A tryptophan set in a helix is the most distinctive residue of this site on an FeS-binding protein from a Chloroflexota bacterium. The binder is an antibody Fv, numbered sequentially along each chain. All structures and binding effects described here come from computation, and none has been measured.

Target sequence: MAAERVKFTFPPDLVNTPVIYNMGKEFGVVTNIRRANLSHDRGWVILEVVGTPEAVEKSLSWAREQGVRVEPVGAETPS

Starting design: VH: QVQLQQSDAELVKPGASVKISCKASGYTFTDFLMHWVKQKPEQGLEWIGYIDPKDGTTKYNEKFKGKATLTADKSSSTAYMQLNSLTSEDSAVYFCKMTPIGYWGQGTTLTVSS VL: DIVMTQSQKFMSTSLGNRVSVTCKASQNVGLKVAWFQQKPGQSPKTLIYSASYRYSGVPDRFTGSGSGTDFTLTINNVQSEDLAEYFCQQYYSSPLTFGGGTKLEIK

Backbone model:
Amino acid sequence: MAAERVKFTFPPDLVNTPVIYNMGKEFGVVTNIRRANLSHDRGWVILEVVGTPEAVEKSLSWAREQGVRVEPVGAETPS
Amino acid sequence: QVQLQQSDAELVKPGASVKISCKASGYTFTDFLMHWVKQKPEQGLEWIGYIDPKDGTTKYNEKFKGKATLTADKSSSTAYMQLNSLTSEDSAVYFCKMTPIGYWGQGTTLTVSS
Amino acid sequence: DIVMTQSQKFMSTSLGNRVSVTCKASQNVGLKVAWFQQKPGQSPKTLIYSASYRYSGVPDRFTGSGSGTDFTLTINNVQSEDLAEYFCQQYYSSPLTFGGGTKLEIK
């Protein structure tokens, strides 16, 4: 099992879509939302994605192709 | 207010190459993929591929490998599509778009004529 | 590649009527279908995404339905401005693919 913490940034036309739900359903990953800043036309979510390493990787690649920006959170951590 | 402004219509001869531009505004250019779509008159639409402007990663419809080359210039917020070895079959309207389902450019008409 | 089939190329109706445009996917695409409207000389305009959700600014007389392989765009109370070509598209997997289009005429 792997756990990846990522930030999703949504374009306006996807902010009201169930991308995270569909990601869990299609790839068998568990998604845990840690922080969110969403409005009706923009936003971002920080979430933890848990599953096999292959499932996590495929689910994140799929989300990117759906039009969501996907970033690792650890790469952005200030020190 | 996302806006995608494409370059002007092109009239070119068979065998030539053309480079179509798509200038983005109203969002952070490197945040999202840029898709390209071909539309021939009285026919459906065909997905050409996308580029990730952040790192230049591309994915192509197999049908357009070797025909189309996608690039992006972060400093000008502009995506480009080069079409090579043009034939009359390449005559079409070409669109850029920010998401798989929305935010279309105005289209660029390409006419390949002897 | 997933083939999206719109079996009717042309449809004719009268103002105020209800018309349905159908689209069939060659394999299960879940709910990952969008519908577009295109008028001559214009870019496509998104009407429906996720099979049934209206895009921002789309009148409620446009509705979408279906899942899996069979999808329908329904236009209630057809208006003169609805004279256009309508396309379905799957975005379940790459390559993204589109239906061949259905031209709506108002008689």
């Amino acid at each position: 099992m792997a756990a990846e913490r990522v930030k999703f940034t949504f374009p306006p036309d996807l902010v009201n879509t169930p991308v995270i739900y569909n990601m869990g359903k299609e790839f068998g990953v568990v998604t845990n939302i840690r922080r969110a800043n969403l409005s009706h036309d923009r936003g971002w979510v920080i979430l933890e994605v848990v599953g096999t390493p292959e499932a996590v990787e495929k689910s994140l690649s799929w989300a990117r192709e759906q039009g969501v920006r996907v970033e690792p959170v650890g790469a952005e951590t200030p020190s | 207010q996302v806006q995608l402004q494409q370059s002007d219509a092109e009239l070119v001869k068979p065998g030539a190459s053309v480079k179509i531009s798509c200038k983005a505004s109203g969002y952070t250019f490197t945040d999202f993929l840029m898709h390209w779509v071909k539309q021939k008159p009285e026919q459906g639409l065909e997905w050409i591929g996308y580029i990730d402007p952040k790192d230049g990663t591309t994915k192509y419809n197999e049908k357009f490998k070797g025909k189309a080359t996608l690039t992006a210039d972060k400093s000008s917020s502009t995506a480009y599509m080069q079409l090579n070895s043009l034939t009359s079959e390449d005559s079409a309207v070409y669109f850029c778009k920010m998401t798989p389902i929305g935010y279309w450019g105005q289209g660029t008409t390409l006419t390949v004529s002897s | 590649d997933i083939v999206m089939t719109q079996s009717q190329k042309f449809m004719s109706t009268s103002l105020g009527n209800r018309v349905s445009v159908t689209c069939k996917a060659s394999q299960n695409v879940g709910l990952k279908v969008a519908w577009f409207q295109q008028k001559p000389g214009q870019s496509p305009k998104t009407l429906i995404y996720s099979a049934s959700y209206r895009y921002s600014g789309v009148p409620d007389r446009f509705t979408g339905s279906g899942s899996g392989t069979d999808f329908t765009l329904t236009i209630n109370n057809v208006q003169s401005e609805d004279l256009a070509e309508y396309f379905c598209q799957q975005y379940y997997s790459s390559p993204l693919t589109f239906g061949g289009g259905t031209k709506l005429e108002i008689k």

That tryptophan, Trp62, lies near target Glu65 and Gln66, and the site extends to Asp13 in a loop and Arg69 on a strand. Each design is compared with the template, the best design so far, which is initially the starting Fv.

Arginine in place of heavy-chain Asp31, with phenylalanine in place of light-chain Tyr55, leaves the predicted hold on the target far looser. No reliable pose emerges. In the template, Asp31 forms a salt bridge with target Arg69 and Tyr55 hydrogen-bonds to target Asp13, so charge repulsion and the missing hydroxyl are both plausible causes.

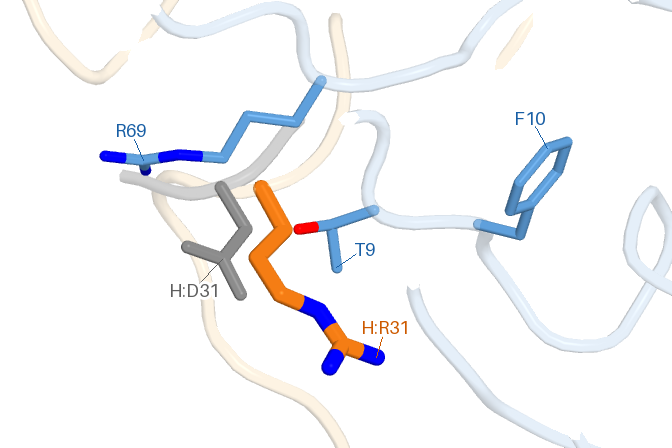
Arginine in place of heavy-chain Asp31, overlaid on the template's pose near target Thr9, Phe10 and Arg69, with the old side chain gray, the new one orange and target residues blue. These views use one predicted model apiece and draw its polar contacts as dashes; the discussion ignores those that don't recur across predictions.

With arginine in place of both heavy-chain Gly102 and light-chain Tyr55, the Fv is predicted to bind far more loosely. Its position on the target is uncertain. Both original residues adjoin target Asp13, and although arginine complements that charge, two long side chains may not fit there.

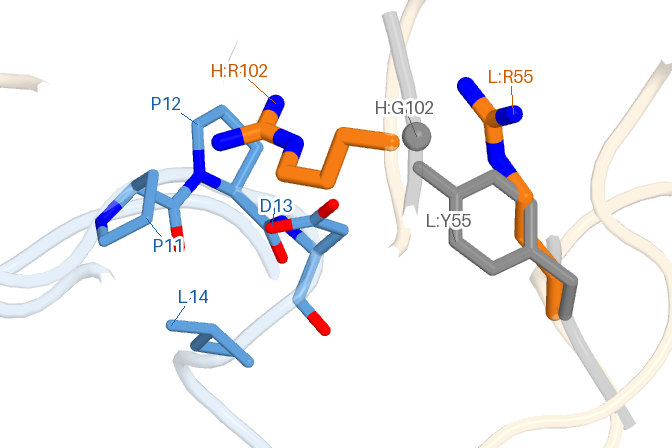
Arginines in place of heavy-chain Gly102 and light-chain Tyr55, overlaid on the template's pose near target Pro11, Pro12, Asp13 and Leu14.

For phenylalanine in place of heavy-chain Leu33, valine in place of heavy-chain Pro100 and threonine in place of light-chain Tyr49, the computed verdict is strongly unfavorable. The complex is again unresolved. In the template, Leu33 grazes target Arg64 and Glu65, Pro100 rests against target Gln66, and Tyr49 against target Thr17. Removing proline may loosen CDR-H3, though the three effects cannot be separated.

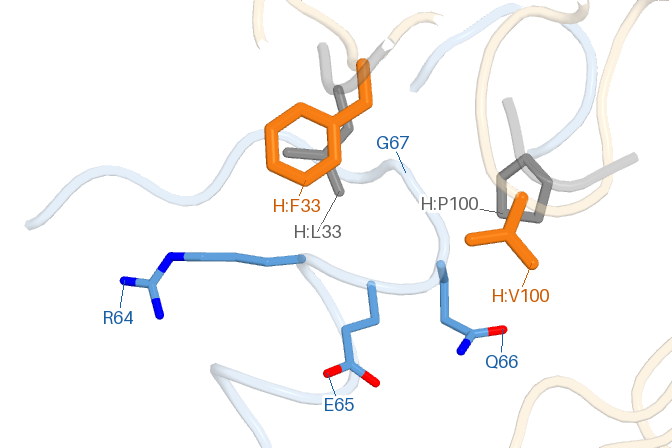
Valine in place of heavy-chain Pro100 and phenylalanine in place of heavy-chain Leu33, with target Arg64, Glu65, Gln66 and Gly67.

The design with leucine in place of light-chain Gly30 shows improved predicted binding. Glycine makes no lasting contact, whereas leucine reaches from CDR-L1 to target Glu26, probably covering the nonpolar stem of that side chain. Heavy-chain Pro100 and Ile101 also gain contacts with target Gly67 and Leu14, respectively. This design becomes the template.

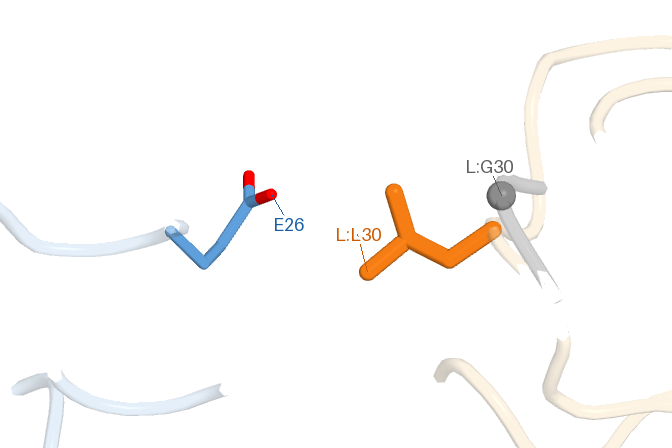
Leucine in place of light-chain Gly30, with target Glu26.

With histidine in place of heavy-chain Tyr50 and tyrosine in place of heavy-chain Pro100, predicted affinity falls sharply. There is no dependable pose to inspect. The shorter histidine may miss the hydrogen bond that Tyr50 makes to target Glu65, and tyrosine may be too bulky for proline's seat against target Gln66 and Gly67.

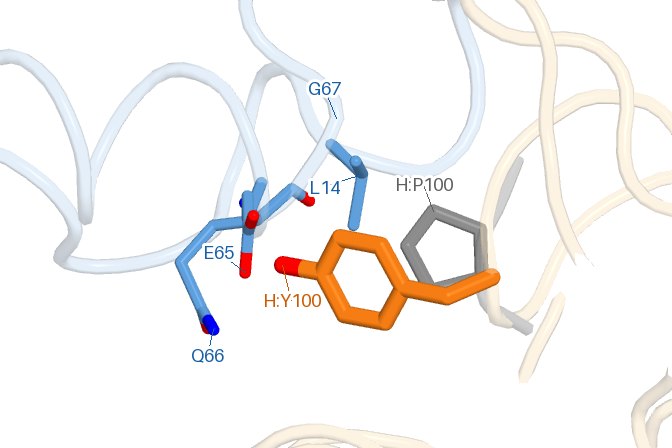
Tyrosine in place of heavy-chain Pro100, overlaid on the template's pose near target Leu14, Glu65, Gln66 and Gly67.

Tyrosine in place of heavy-chain Lys54, asparagine in place of light-chain Leu31 and isoleucine in place of light-chain Lys32 together tighten the modelled hold. Tyr54 gives up a salt bridge to target Glu71 but stays against target Arg69, without lysine's like charge. Asn31 hydrogen-bonds to target Asn22, where leucine had no stable partner. Ile32 loses a hydrogen bond to target Gln66 but offers target Trp62 a wholly nonpolar neighbor. All three swaps carry forward, although some CDR-H3 contacts with target Asp13 lapse.

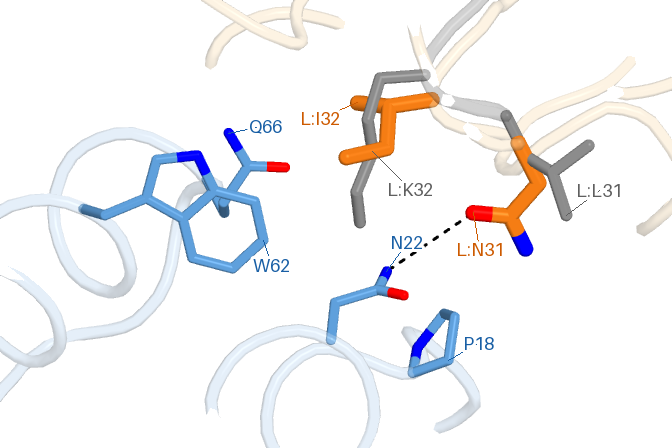
Isoleucine in place of light-chain Lys32 and asparagine in place of light-chain Leu31, with target Pro18, Asn22, Trp62 and Gln66.

With histidine in place of light-chain Tyr92 and phenylalanine in place of light-chain Leu96, the Fv is expected to bind more tightly. His92 preserves tyrosine's hydrogen bond to target Glu26 and the backbone bond to target Trp62. The larger Phe96 reaches target Glu65, which leucine did not, and the CDR-H3 contacts with target Asp13 return as several around CDR-L2 fade. The pair enters the template.

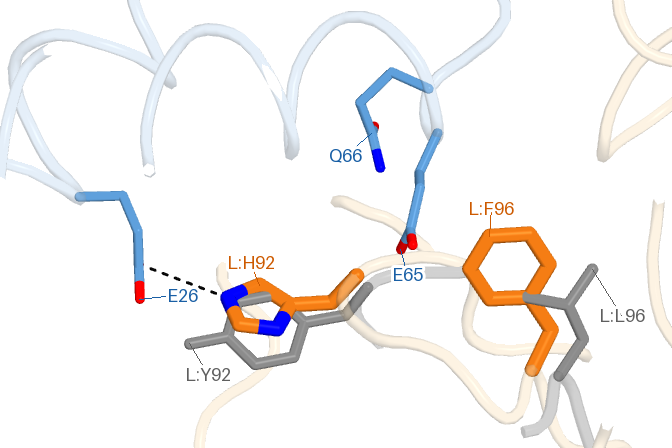
Histidine in place of light-chain Tyr92 and phenylalanine in place of light-chain Leu96, with target Glu26, Glu65 and Gln66.

Phenylalanine in place of heavy-chain Ile101, with glutamine in place of light-chain Tyr91, is computed to be highly unfavorable. Gln91 retains the backbone hydrogen bond to target Gln66, but Phe101 loses isoleucine's packing against target Asp13 and Leu14. Heavy-chain Thr99 and Tyr103 also stop packing against Asp13, suggesting that the ring unsettles CDR-H3.

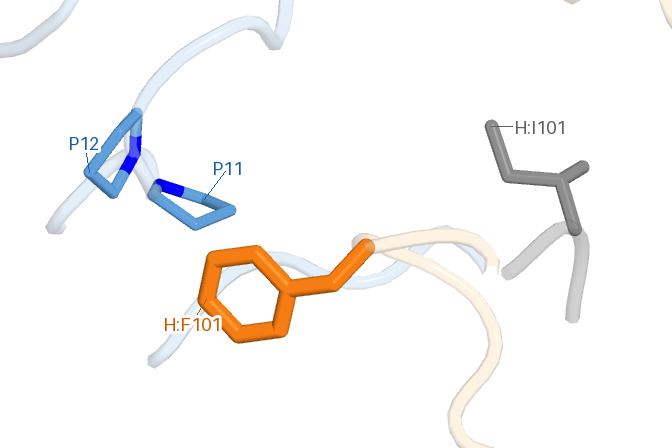
Phenylalanine in place of heavy-chain Ile101, with the template overlaid on the new pose near target Pro11 and Pro12.

The design with phenylalanine in place of light-chain Tyr53 shows essentially unchanged predicted binding. Tyrosine only brushes target Asn16 and phenylalanine has no persistent contact, so this hydroxyl appears dispensable. The template stands.

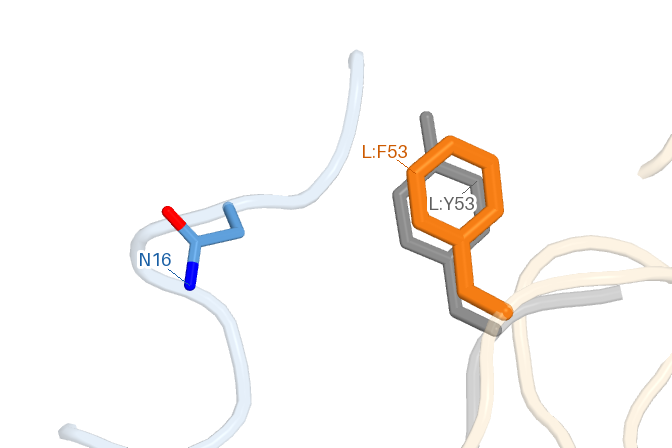
Phenylalanine in place of light-chain Tyr53, with target Asn16.

With tyrosine in place of heavy-chain Pro100, leucine in place of light-chain Ile32 and serine in place of light-chain Tyr55, modelled affinity drops steeply. Leu32 still meets target Trp62. Tyr100, however, forfeits proline's contacts with target Gln66 and Gly67, and the short Ser55 scarcely reaches target Asp13. Heavy-chain Thr99 loses its hydrogen bond to Asp13 as well.

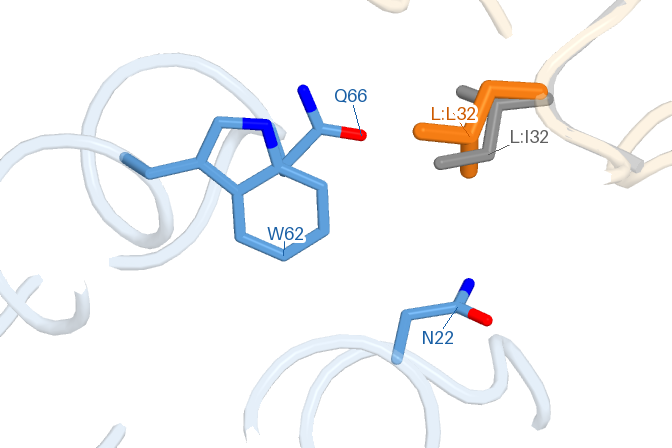
Leucine in place of light-chain Ile32, with target Asn22, Trp62 and Gln66.

Leucine in place of light-chain Ile32, with threonine in place of light-chain Tyr49, leaves the predicted hold about as it was. Leucine covers target Trp62 as isoleucine does, while Thr49 largely withdraws from target Thr17. Neither swap is kept, but their tolerance suggests that the large losses in earlier designs containing them arose from the accompanying swaps.

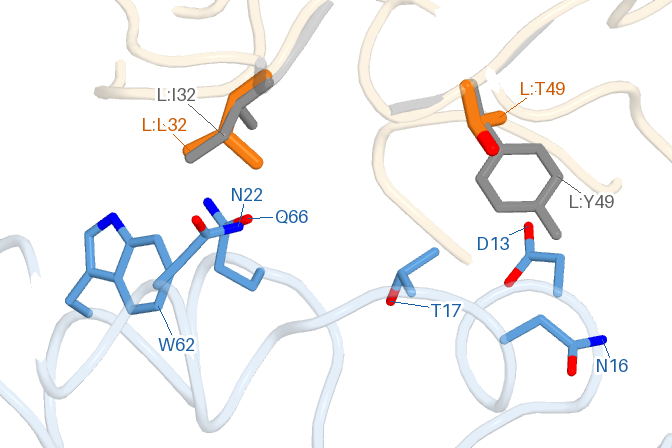
Leucine in place of light-chain Ile32 and threonine in place of light-chain Tyr49, with target Asp13, Thr17, Trp62 and Gln66.

With threonine in place of heavy-chain Asp31 and isoleucine in place of light-chain Tyr91, the Fv binds more tightly in the model. In this template Asp31 only skims target Arg69, whereas threonine packs against it, perhaps helped by its methyl group. Ile91 keeps the backbone hydrogen bond to target Gln66, and heavy-chain Leu33 settles against target Arg64. Both swaps are adopted.

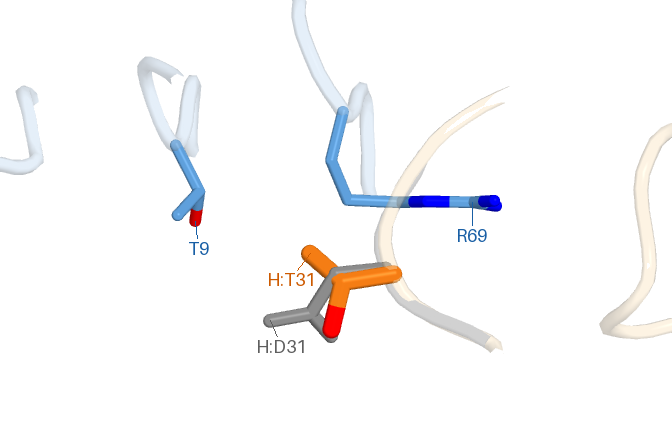
Threonine in place of heavy-chain Asp31, with target Thr9 and Arg69.

For arginine in place of light-chain Leu30 and tyrosine in place of light-chain Ile91, the computed verdict is neutral. Arg30 adds a salt bridge to target Glu26 and a hydrogen bond to the backbone of target Lys25, while Tyr91 keeps the bond to target Gln66. The added contacts do not explain the level result, though the cost of shedding water may offset them. The template is retained.

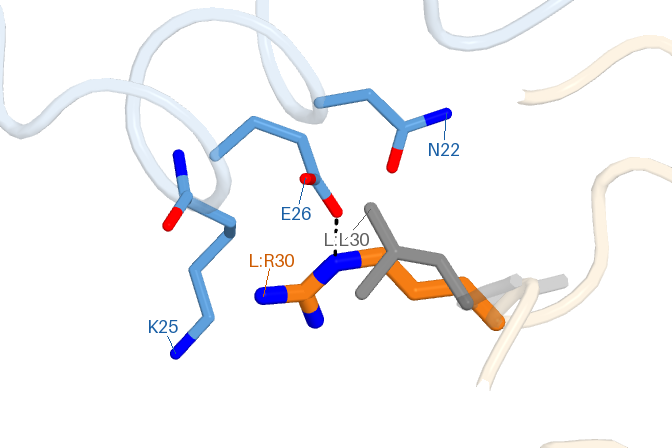
Arginine in place of light-chain Leu30, with target Asn22, Lys25 and Glu26.

The design with serine in place of heavy-chain Thr31, phenylalanine in place of light-chain Tyr55 and aspartate in place of light-chain Ser94 shows reduced predicted binding. Ser31 makes little contact with target Arg69, and Phe55 lies against target Asp13 and Leu14 but cannot hydrogen-bond. Asp94 replaces a hydrogen bond to target Glu65 with a like charge. Any of these could contribute.

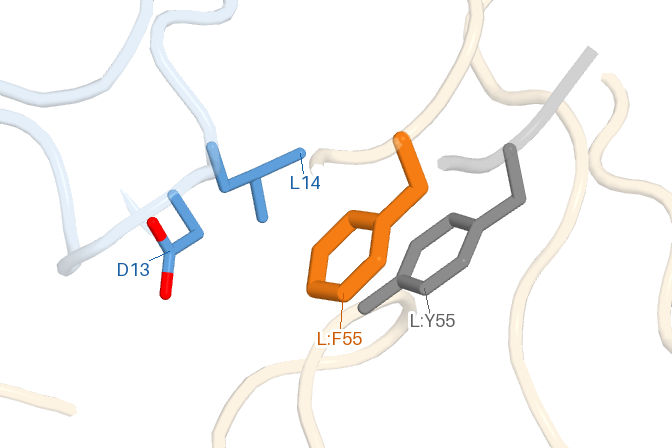
Phenylalanine in place of light-chain Tyr55, with target Asp13 and Leu14.

With tyrosine in place of heavy-chain Phe32 and lysine in place of light-chain Phe96, expected affinity falls. Tyr32 gains a hydrogen bond to the backbone of target Phe10 but loses contact with target Thr9. Lys96 forms a salt bridge with target Glu65, which Phe96 only grazes in this template. The new bonds may not repay the burial of polar groups where nonpolar rings sat.

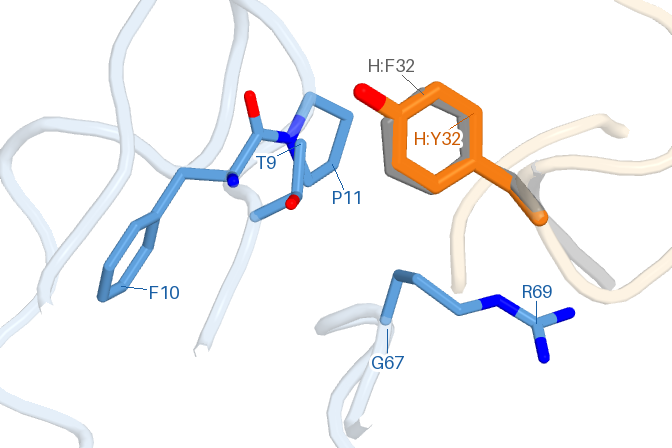
Tyrosine in place of heavy-chain Phe32, with target Thr9, Phe10, Pro11 and Arg69.

Histidine in place of heavy-chain Tyr103, with isoleucine in place of light-chain Ser50, loosens the predicted hold. The smaller His103 keeps target Asp13 but loses target Pro12. Ile50 presses on target Thr17 and Pro18, which serine hardly reaches, while heavy-chain Pro100 loses target Gly67.

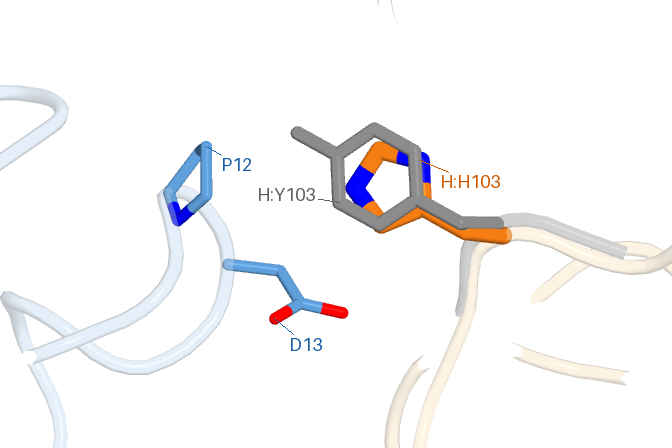
Histidine in place of heavy-chain Tyr103, with target Pro12 and Asp13.

With serine in place of heavy-chain Gly102 and methionine in place of light-chain Ser50, the Fv is predicted to bind more loosely. Ser102 gains a hydrogen bond to target Asp13, but light-chain Tyr55 loses its own, and light-chain Ser94 loses its bond to target Glu65. Met50 lies against target Thr17 and Pro18, and heavy-chain Pro100 again parts from target Gly67, suggesting that bulk at light-chain position 50 shifts the pose.

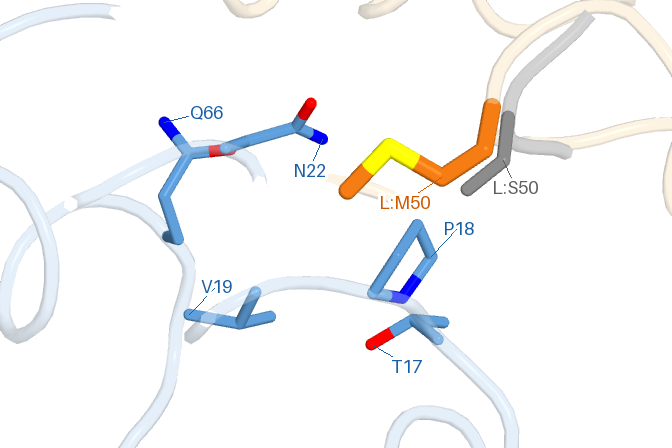
Methionine in place of light-chain Ser50, with target Thr17, Pro18, Asn22 and Gln66.

The best design overall carries heavy-chain Thr31 and Tyr54 with light-chain Leu30, Asn31, Ile32, Ile91, His92 and Phe96. Its interface is modelled with confidence, and its predicted binding is far better than that of the starting Fv.

Final design: VH: QVQLQQSDAELVKPGASVKISCKASGYTFTTFLMHWVKQKPEQGLEWIGYIDPYDGTTKYNEKFKGKATLTADKSSSTAYMQLNSLTSEDSAVYFCKMTPIGYWGQGTTLTVSS VL: DIVMTQSQKFMSTSLGNRVSVTCKASQNVLNIVAWFQQKPGQSPKTLIYSASYRYSGVPDRFTGSGSGTDFTLTINNVQSEDLAEYFCQQIHSSPFTFGGGTKLEIK

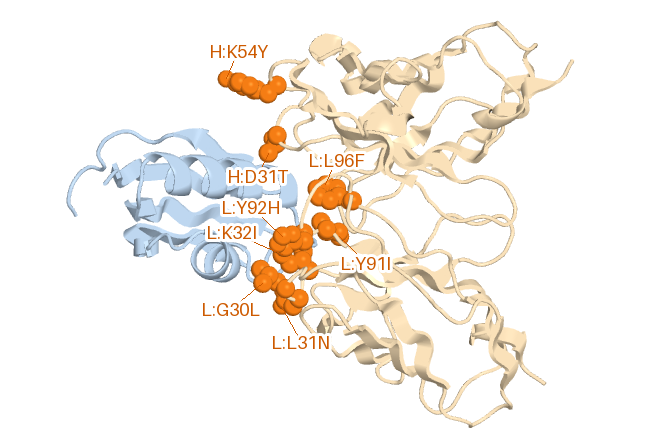
The final complex, with the target pale blue, the binder pale orange and side chains that differ from the start as orange spheres.

The predictions favor uncharged hydrogen-bonding side chains at the target's carboxylates: light-chain Tyr55 and heavy-chain Thr99 at Asp13, heavy-chain Tyr50 and light-chain Ser94 at Glu65, and light-chain His92 at Glu26. Heavy-chain Lys59 and Asp52 supply salt bridges, the first to target Glu65 and the second to target Arg64 and Arg69. Light-chain Asn31 pairs with target Asn22, and the backbone at light-chain positions 91 and 92 bonds to target Gln66 and Trp62.

Around these bonds, the models favor close packing: heavy-chain Phe32 over target Thr9 to Pro11, heavy-chain Pro100 at target Gln66 and Gly67, heavy-chain Ile101 at target Leu14, heavy-chain Thr31 and Tyr54 at target Arg69, and isoleucine or leucine at light-chain position 32 against target Trp62. Light-chain Leu30 at target Glu26 is the only gain traced to one swap. The remaining advice is inferred from combined swaps: avoid replacing heavy-chain Pro100 or light-chain Tyr55, enlarging heavy-chain Ile101, heavy-chain Gly102 or light-chain Ser50, and setting like charges beside target Glu65 or Arg69.